# Substitutions in a nanobody modelled against a Cocleimonas CBS domain protein

The starting design was a 112-residue nanobody, modelled with its CDRs and adjoining framework against helices, strands and loops of a CBS domain protein from Cocleimonas. All structures and outcomes came from a predictive model, and none was confirmed by experiment. Numbering is sequential along each chain.

Target: MKTINQILDVKGNQVYVTTPETCVIDAVKEMAKMKCGALIVLQESDIVGVITEQDFTRRVLLNDLDTNKTKVGEVMSSEVAVIEPQKTVSEGMAIMTDKRIRHLPVIDSNNDLIGIISIGDLVKEVIAEQETIIGQLEQYIHS

Starting design: EVQLVESGGGLVQAGGSLRLSCVASGISIQYNDAAWYRQPPGNERDWVATIGLRRTFYADSVKGRFTVSRDNAKNTLYLQMNSLEPEDTATYYCWDKDDLIWGQGTLVTVSS

Here is the predicted structure of the unmutated complex.
Amino acid sequence: MKTINQILDVKGNQVYVTTPETCVIDAVKEMAKMKCGALIVLQESDIVGVITEQDFTRRVLLNDLDTNKTKVGEVMSSEVAVIEPQKTVSEGMAIMTDKRIRHLPVIDSNNDLIGIISIGDLVKEVIAEQETIIGQLEQYIHS
Amino acid sequence: EVQLVESGGGLVQAGGSLRLSCVASGISIQYNDAAWYRQPPGNERDWVATIGLRRTFYADSVKGRFTVSRDNAKNTLYLQMNSLEPEDTATYYCWDKDDLIWGQGTLVTVSS
Repeated sequence: MKTINQILDVKGNQVYVTTPETCVIDAVKEMAKMKCGALIVLQESDIVGVITEQDFTRRVLLNDLDTNKTKVGEVMSSEVAVIEPQKTVSEGMAIMTDKRIRHLPVIDSNNDLIGIISIGDLVKEVIAEQETIIGQLEQYIHS
Repeated sequence: EVQLVESGGGLVQAGGSLRLSCVASGISIQYNDAAWYRQPPGNERDWVATIGLRRTFYADSVKGRFTVSRDNAKNTLYLQMNSLEPEDTATYYCWDKDDLIWGQGTLVTVSS
């Protein structure tokens, strides 16, 4: 089973960030521009939250909050689960399932933010591994 | 039934203090992100403060005057409001951001 670091080697180490004082509409525009579903919220270099497209839909739009006045800090998730790069894909999926989250910032041994992974990144890897196993079984059957 | 119920509002003179309570029933708010919002008469709902597990955040207009806290044993969120000003007059709502549940509001009127 691959590690989180191996996923980042393929995906890239790009992490898109915002601040609690950023207007939520500008954060969503950044997500659209960068084609990502989540931004890490930093305050004075500390990770203080995560904001996602789902947060915008559920917490802003469906609650009739003003998109031009609402700040990221108002609607972000302030409990941020992280993962170390040596953890496995299975461990990442377990954290996401247990905490019902879809994104995990990756923090190295120096406490540096080195990437972000999504549930889609992990599912893609699980599917690829299952296809490899199926191919090996098919070769066994024909041997 | 799942509810958030605010209380503690009332009439107070400028410079005074109030403590608002938000009692949750049917859910636990112990580990949830929760917030206070307020709606001044004739205006839109404004954010006041957020409490998460480790950090609190405040609107600039209330920093240093308001404190948000949580009592897990009572499943209750509090807003301590000090040095109240007439512009603090509003209906105050609590919000469970994780379960997307609002309270019904409690009115605070600050007179000069």

In CDR3, Trp95 lay against target Arg59, Asn63, Leu65 and Val75, with Lys97 and Asp98 beside target Arg59. Asp33 in CDR1 hydrogen-bonded to target Ser78, and CDR2 reached target Asp46, Val48, Met76 and Glu79. Framework residues Tyr37, Trp47 and Trp102 met target Leu65, Glu74 and Asn63, respectively.

## L53Y and F57R

With L53Y and F57R in CDR2, predicted binding was stronger, and this candidate became the running best. Tyr53 kept leucine's contact with target Glu79 and added a backbone hydrogen bond to Ser78. Phe57 had rested on target Val48 and Met76, whereas Arg57 lay against Pro20 and Gly73, formed a salt bridge with Glu21 and hydrogen-bonded to Gln43. Arginine's reach and charge may have suited these polar partners, but neither substitution was tested alone.

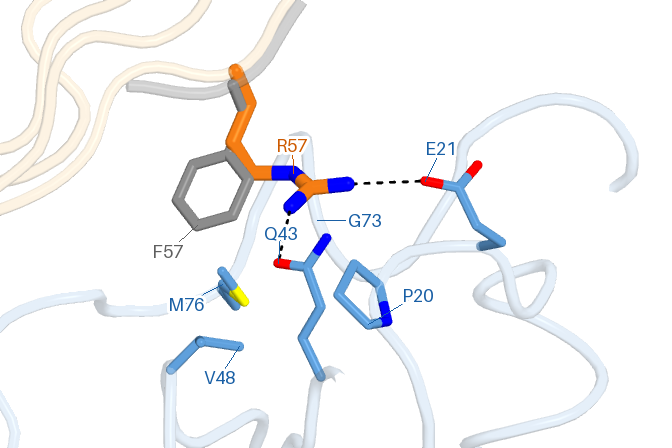
F57R near target Pro20, Glu21, Gln43, Val48, Gly73 and Met76, with the old side chain gray, the new one orange and target residues blue. Only one of the repeated predictions is pictured each time, with dashes for its possible hydrogen bonds; the text counts only contacts that most of the models share.

## K97L

K97L in CDR3 was far superior by the score and was carried forward. Lys97 had hydrogen-bonded to the backbone of target Glu74 and Met76, but held its positive charge close to Arg59. Leu97 kept the backbone hydrogen bond to target Arg59 and nestled against that residue and Val75. Binder Asp33 gained a salt bridge to Arg59, and binder Thr50 a hydrogen bond to the Glu74 backbone. Exchanging repulsion for nonpolar contact probably explained the gain.

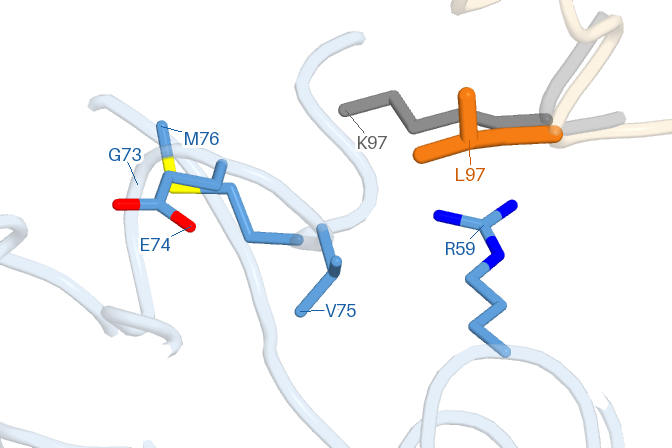
K97L beside target Arg59, Glu74, Val75 and Met76.

## Y53H

Y53H left predicted binding about the same, and Tyr53 stayed. Histidine preserved both the contact with target Glu79 and the bond to Ser78, which used the binder's backbone and so presumably did not require tyrosine.

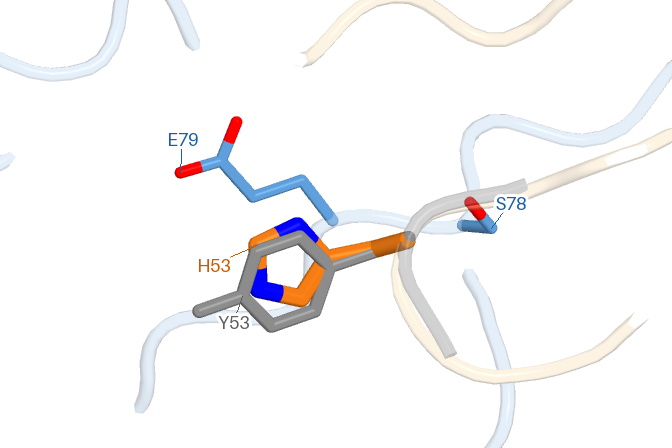
Y53H beside target Ser78 and Glu79.

## Y31H, L97F and L100F

The candidate combining Y31H, L97F and L100F was predicted to bind far worse and could not be placed reliably on the target. In the running best, Tyr31 only grazed target Glu79, while Leu97 and Leu100 both touched Arg59. Two phenyl rings may have crowded that arginine, although the individual effects were unresolved.

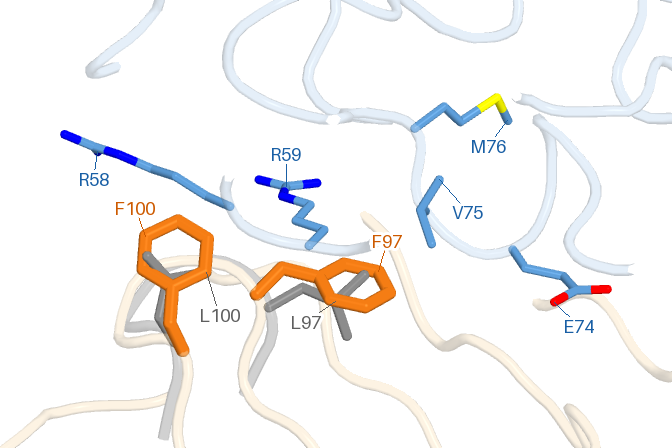
L97F and L100F near target Arg58, Arg59 and Val75.

## Y53N, R55N and L97D

Predicted binding was far weaker with Y53N, R55N and L97D, and no dependable complex emerged. The substitutions removed Tyr53 from target Glu79, Arg55 from Asp46 and Val48, and Leu97 from Arg59 and Val75. Aspartate might have complemented Arg59, but a charge against Val75 and near Glu74 was plausibly costly.

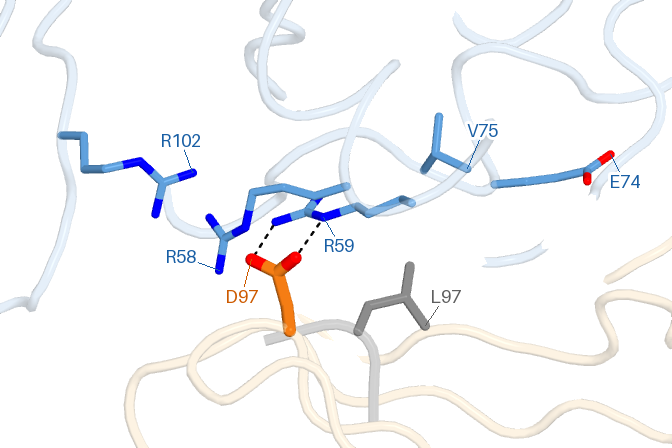
L97D near target Arg58, Arg59, Glu74 and Val75.

## R55N

R55N alone made no appreciable difference to the score and was not kept. Arg55 had formed a salt bridge with target Asp46 and leaned on Val48, whereas asparagine only brushed Val48. The bridge apparently contributed little, which pointed to the other two substitutions in the preceding candidate.

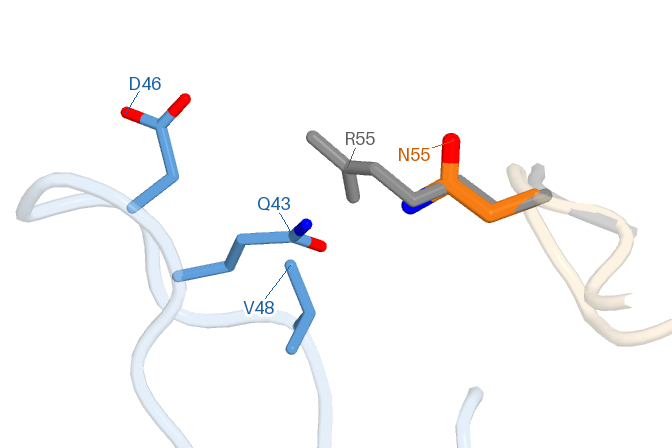
R55N near target Gln43, Asp46 and Val48.

## R55K and L97Q

R55K with L97Q was inferior by the score. Lys55 traded arginine's contacts for a hydrogen bond to target Gln43. Gln97 still touched target Arg59 and Val75 and bonded to the backbone of Val75 and Met76, but leucine's backbone bond to Arg59 disappeared, as did the contacts of binder Asp33 and Trp95 with that arginine. Since position 55 had tolerated asparagine, the polar glutamine was the likelier cause.

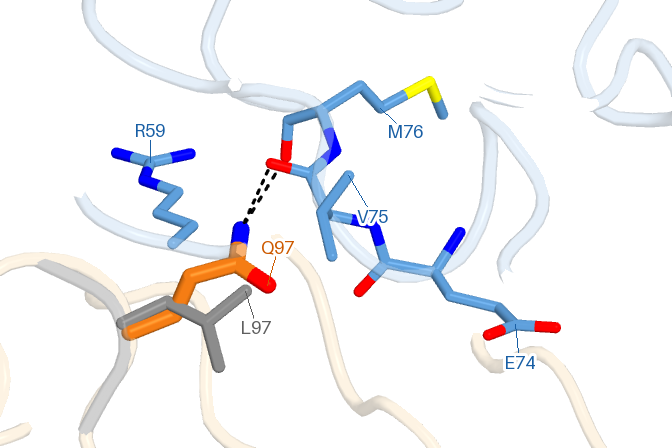
L97Q beside target Arg59, Glu74, Val75 and Met76.

## Y31E, D33E and L100R

Together, Y31E, D33E and L100R made predicted binding far weaker and left the binder's position uncertain. Asp33 had engaged target Arg59 and both the side chain and backbone of Ser78, a geometry that the longer glutamate may not have matched. The other substitutions risked repulsion, with Glu31 near target Glu79 and Arg100 near Arg58 and Arg59.

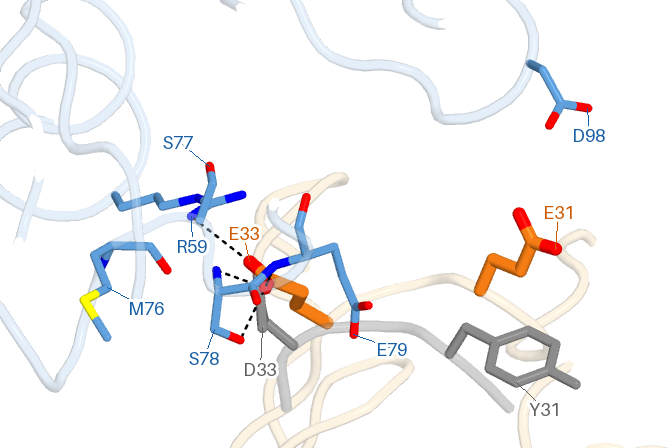
D33E and Y31E near target Arg59, Ser78 and Glu79.

## Y53K and L97G

The Y53K and L97G candidate was far inferior by the score, with no trustworthy placement. Lysine replaced the ring against target Glu79, and glycine removed the side chain lying on Arg59 and Val75. The emptied space could have outweighed any attraction between lysine and Glu79.

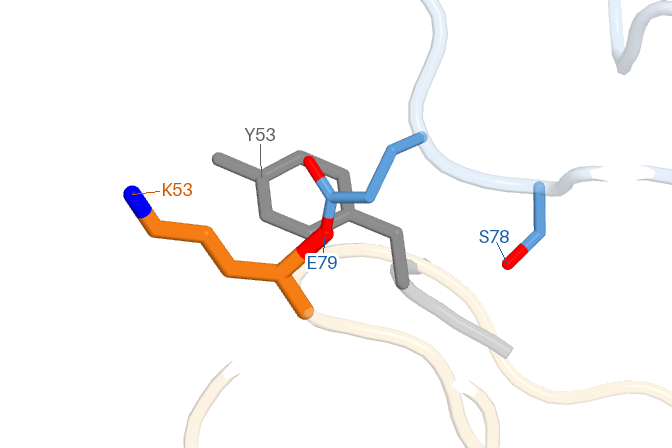
Y53K near target Ser78 and Glu79.

## Y53W and L100F

With Y53W and L100F, the design was predicted to bind worse. Trp53 kept tyrosine's contacts and also pressed against target Ser78, while Phe100, like leucine, lay on Arg58 and Arg59. However, binder Asp33 lost its salt bridge and Thr50 no longer rested against target Glu74. The added bulk may have shifted the fit, but the contacts did not show which substitution mattered.

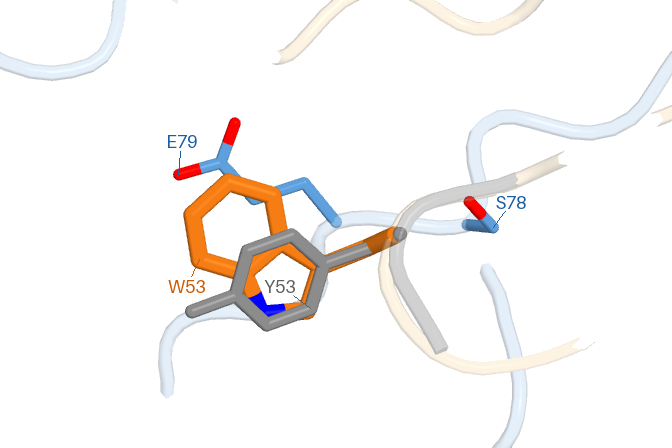
Y53W beside target Ser78 and Glu79.

## D33Q and L97K

D33Q with L97K gave far weaker predicted binding and no reliable complex. Lysine restored the positive charge beside target Arg59, while glutamine replaced the carboxylate that had engaged Arg59 and Ser78. Earlier designs with Lys97 had still docked, suggesting that the loss of Asp33 added to the damage.

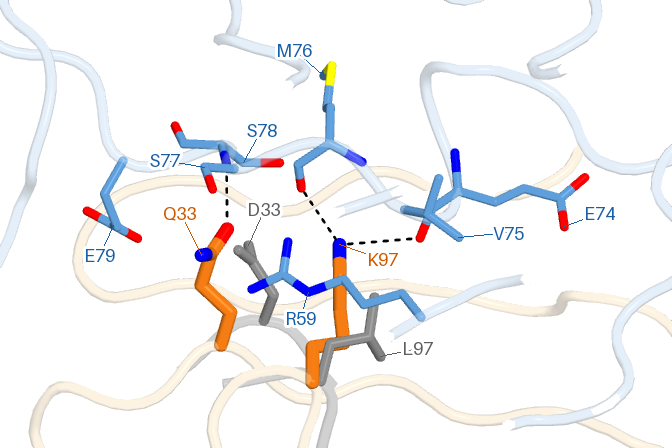
D33Q and L97K near target Arg59, Val75 and Ser78.

## L97S

L97S alone was far inferior by the score, and the binder's placement became unreliable. Serine was probably too small and polar to cover target Arg59 and Val75 as leucine had. Removing lysine's charge therefore seemed to be only part of leucine's advantage.

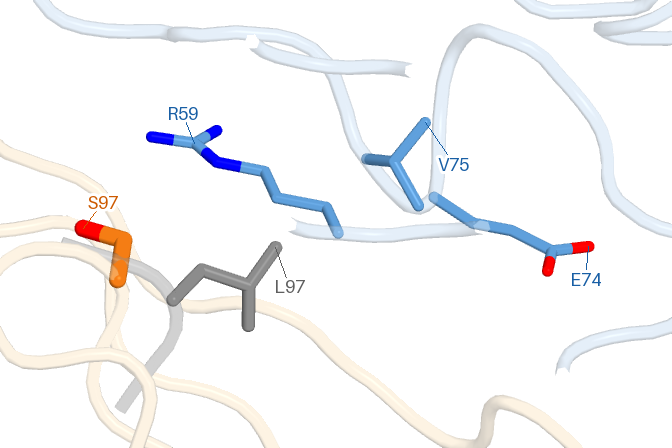
L97S near target Arg59, Glu74 and Val75.

## T50V

The T50V candidate, altered in CDR2, was predicted to bind far worse and had no dependable orientation. Thr50 had lain against target Glu74 and hydrogen-bonded to its backbone. Valine has nearly the same shape but no hydroxyl, implying that this hydrogen bond was important.

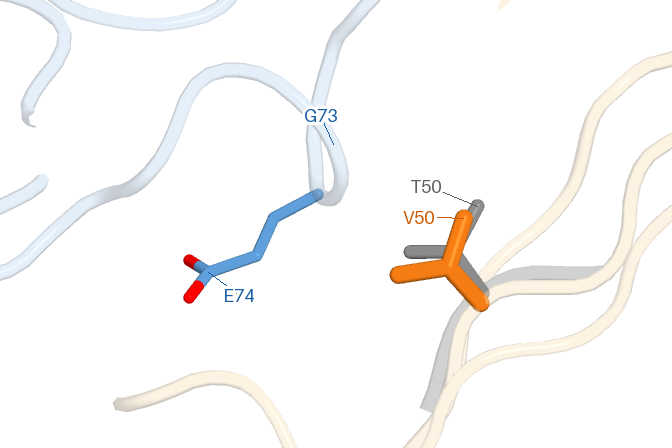
T50V laid onto the earlier design's pose, beside target Gly73 and Glu74.

## Y53N and L100W

Predicted binding was far weaker with Y53N and L100W, again without a credible placement. Asparagine removed the ring against target Glu79, and tryptophan added bulk where leucine had met Arg58 and Arg59. Either could have been responsible.

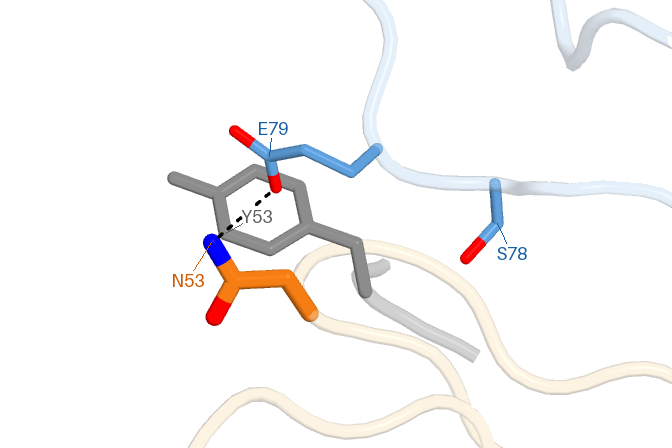
Y53N near target Ser78 and Glu79.

## Y31N, D98N and L100D

The combination of Y31N, D98N and L100D was superior by the score and became the running best. Asn31, like tyrosine, only grazed target Glu79. Asn98 gave up aspartate's salt bridge to target Arg59, and binder Asp33 also lost its bridge. Asp100 exchanged leucine's contacts with target Arg58 and Arg59 for a hydrogen bond to Asn63, while binder Trp95 shifted its contact from Asn63 to Val75. An acid may have suited this arginine-bearing helix, but the contacts did not fully explain the gain, and no substitution was isolated.

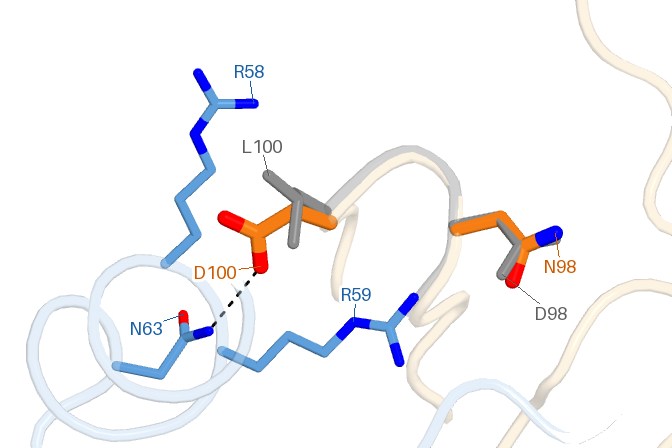
L100D and D98N near target Arg58, Arg59 and Asn63.

## T50L and D100R

With T50L and D100R, predicted binding was far weaker and the complex could not be modelled with confidence. Leucine, like valine, lacked the hydroxyl that bonded to target Glu74. Arginine replaced the aspartate bonded to target Asn63 and probably added repulsion near Arg58 and Arg59.

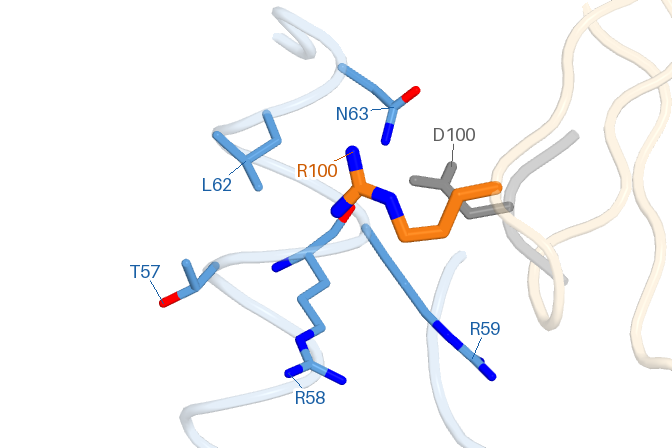
D100R near target Arg58, Arg59 and Asn63.

## Q30G and R55N

Q30G with R55N was comparable by the score, so the running best stood. Neither glutamine nor glycine at binder position 30 contacted the target consistently, and Asn55 again lost the bridge to target Asp46. Binder Asp33 regained its bridge to target Arg59 and Asn98 hydrogen-bonded to the same residue, without evident net benefit.

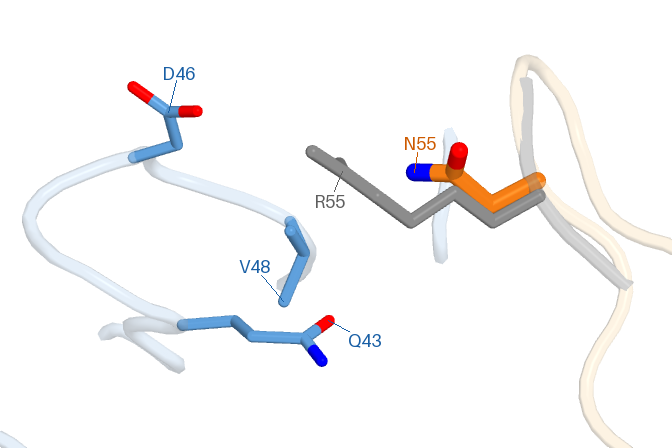
R55N near target Gln43, Asp46 and Val48.

## The resulting design and the target's preferences

The best design overall carried Y31N, L53Y, F57R, K97L, D98N and L100D. It was predicted to bind far better than the start, with a confidently modelled interface.

Final design: EVQLVESGGGLVQAGGSLRLSCVASGISIQNNDAAWYRQPPGNERDWVATIGYRRTRYADSVKGRFTVSRDNAKNTLYLQMNSLEPEDTATYYCWDLNDDIWGQGTLVTVSS

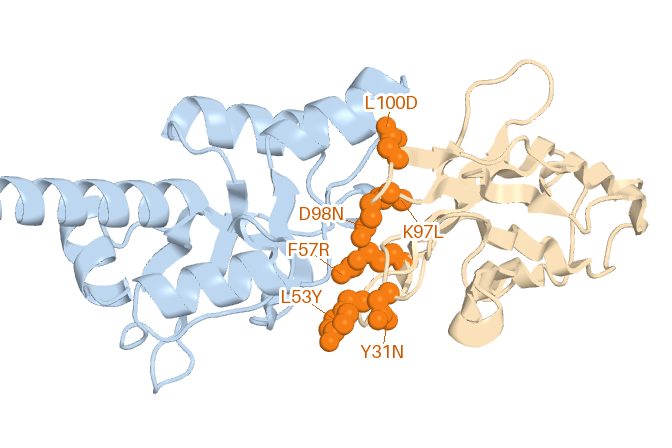
The whole final complex, with the target pale blue, the binder pale orange and side chains that differ from the start as orange spheres.

The predictions most clearly favored a medium-sized aliphatic side chain, leucine, at binder position 97 against target Arg59 and Val75, and a hydroxyl at position 50 for the Glu74 backbone. Evidence from combined substitutions also supported Asp33 at target Ser78, Arg57 near Gln43, and Asp100 with Asn98 along the Arg59 and Asn63 helix. Position 53 accepted tyrosine or histidine against target Glu79, while positions 30 and 55 appeared permissive. Binder Tyr37, Trp47, Trp95 and Trp102 supplied aromatic contacts but were never varied.

The predictions argued against lysine or small polar residues at position 97 and purely nonpolar residues at position 50. Arginine or large aromatic residues at position 100 also appeared unfavorable, although they were tested only in combination. Salt bridges alone were a poor guide, since some were lost without any net cost to predicted binding.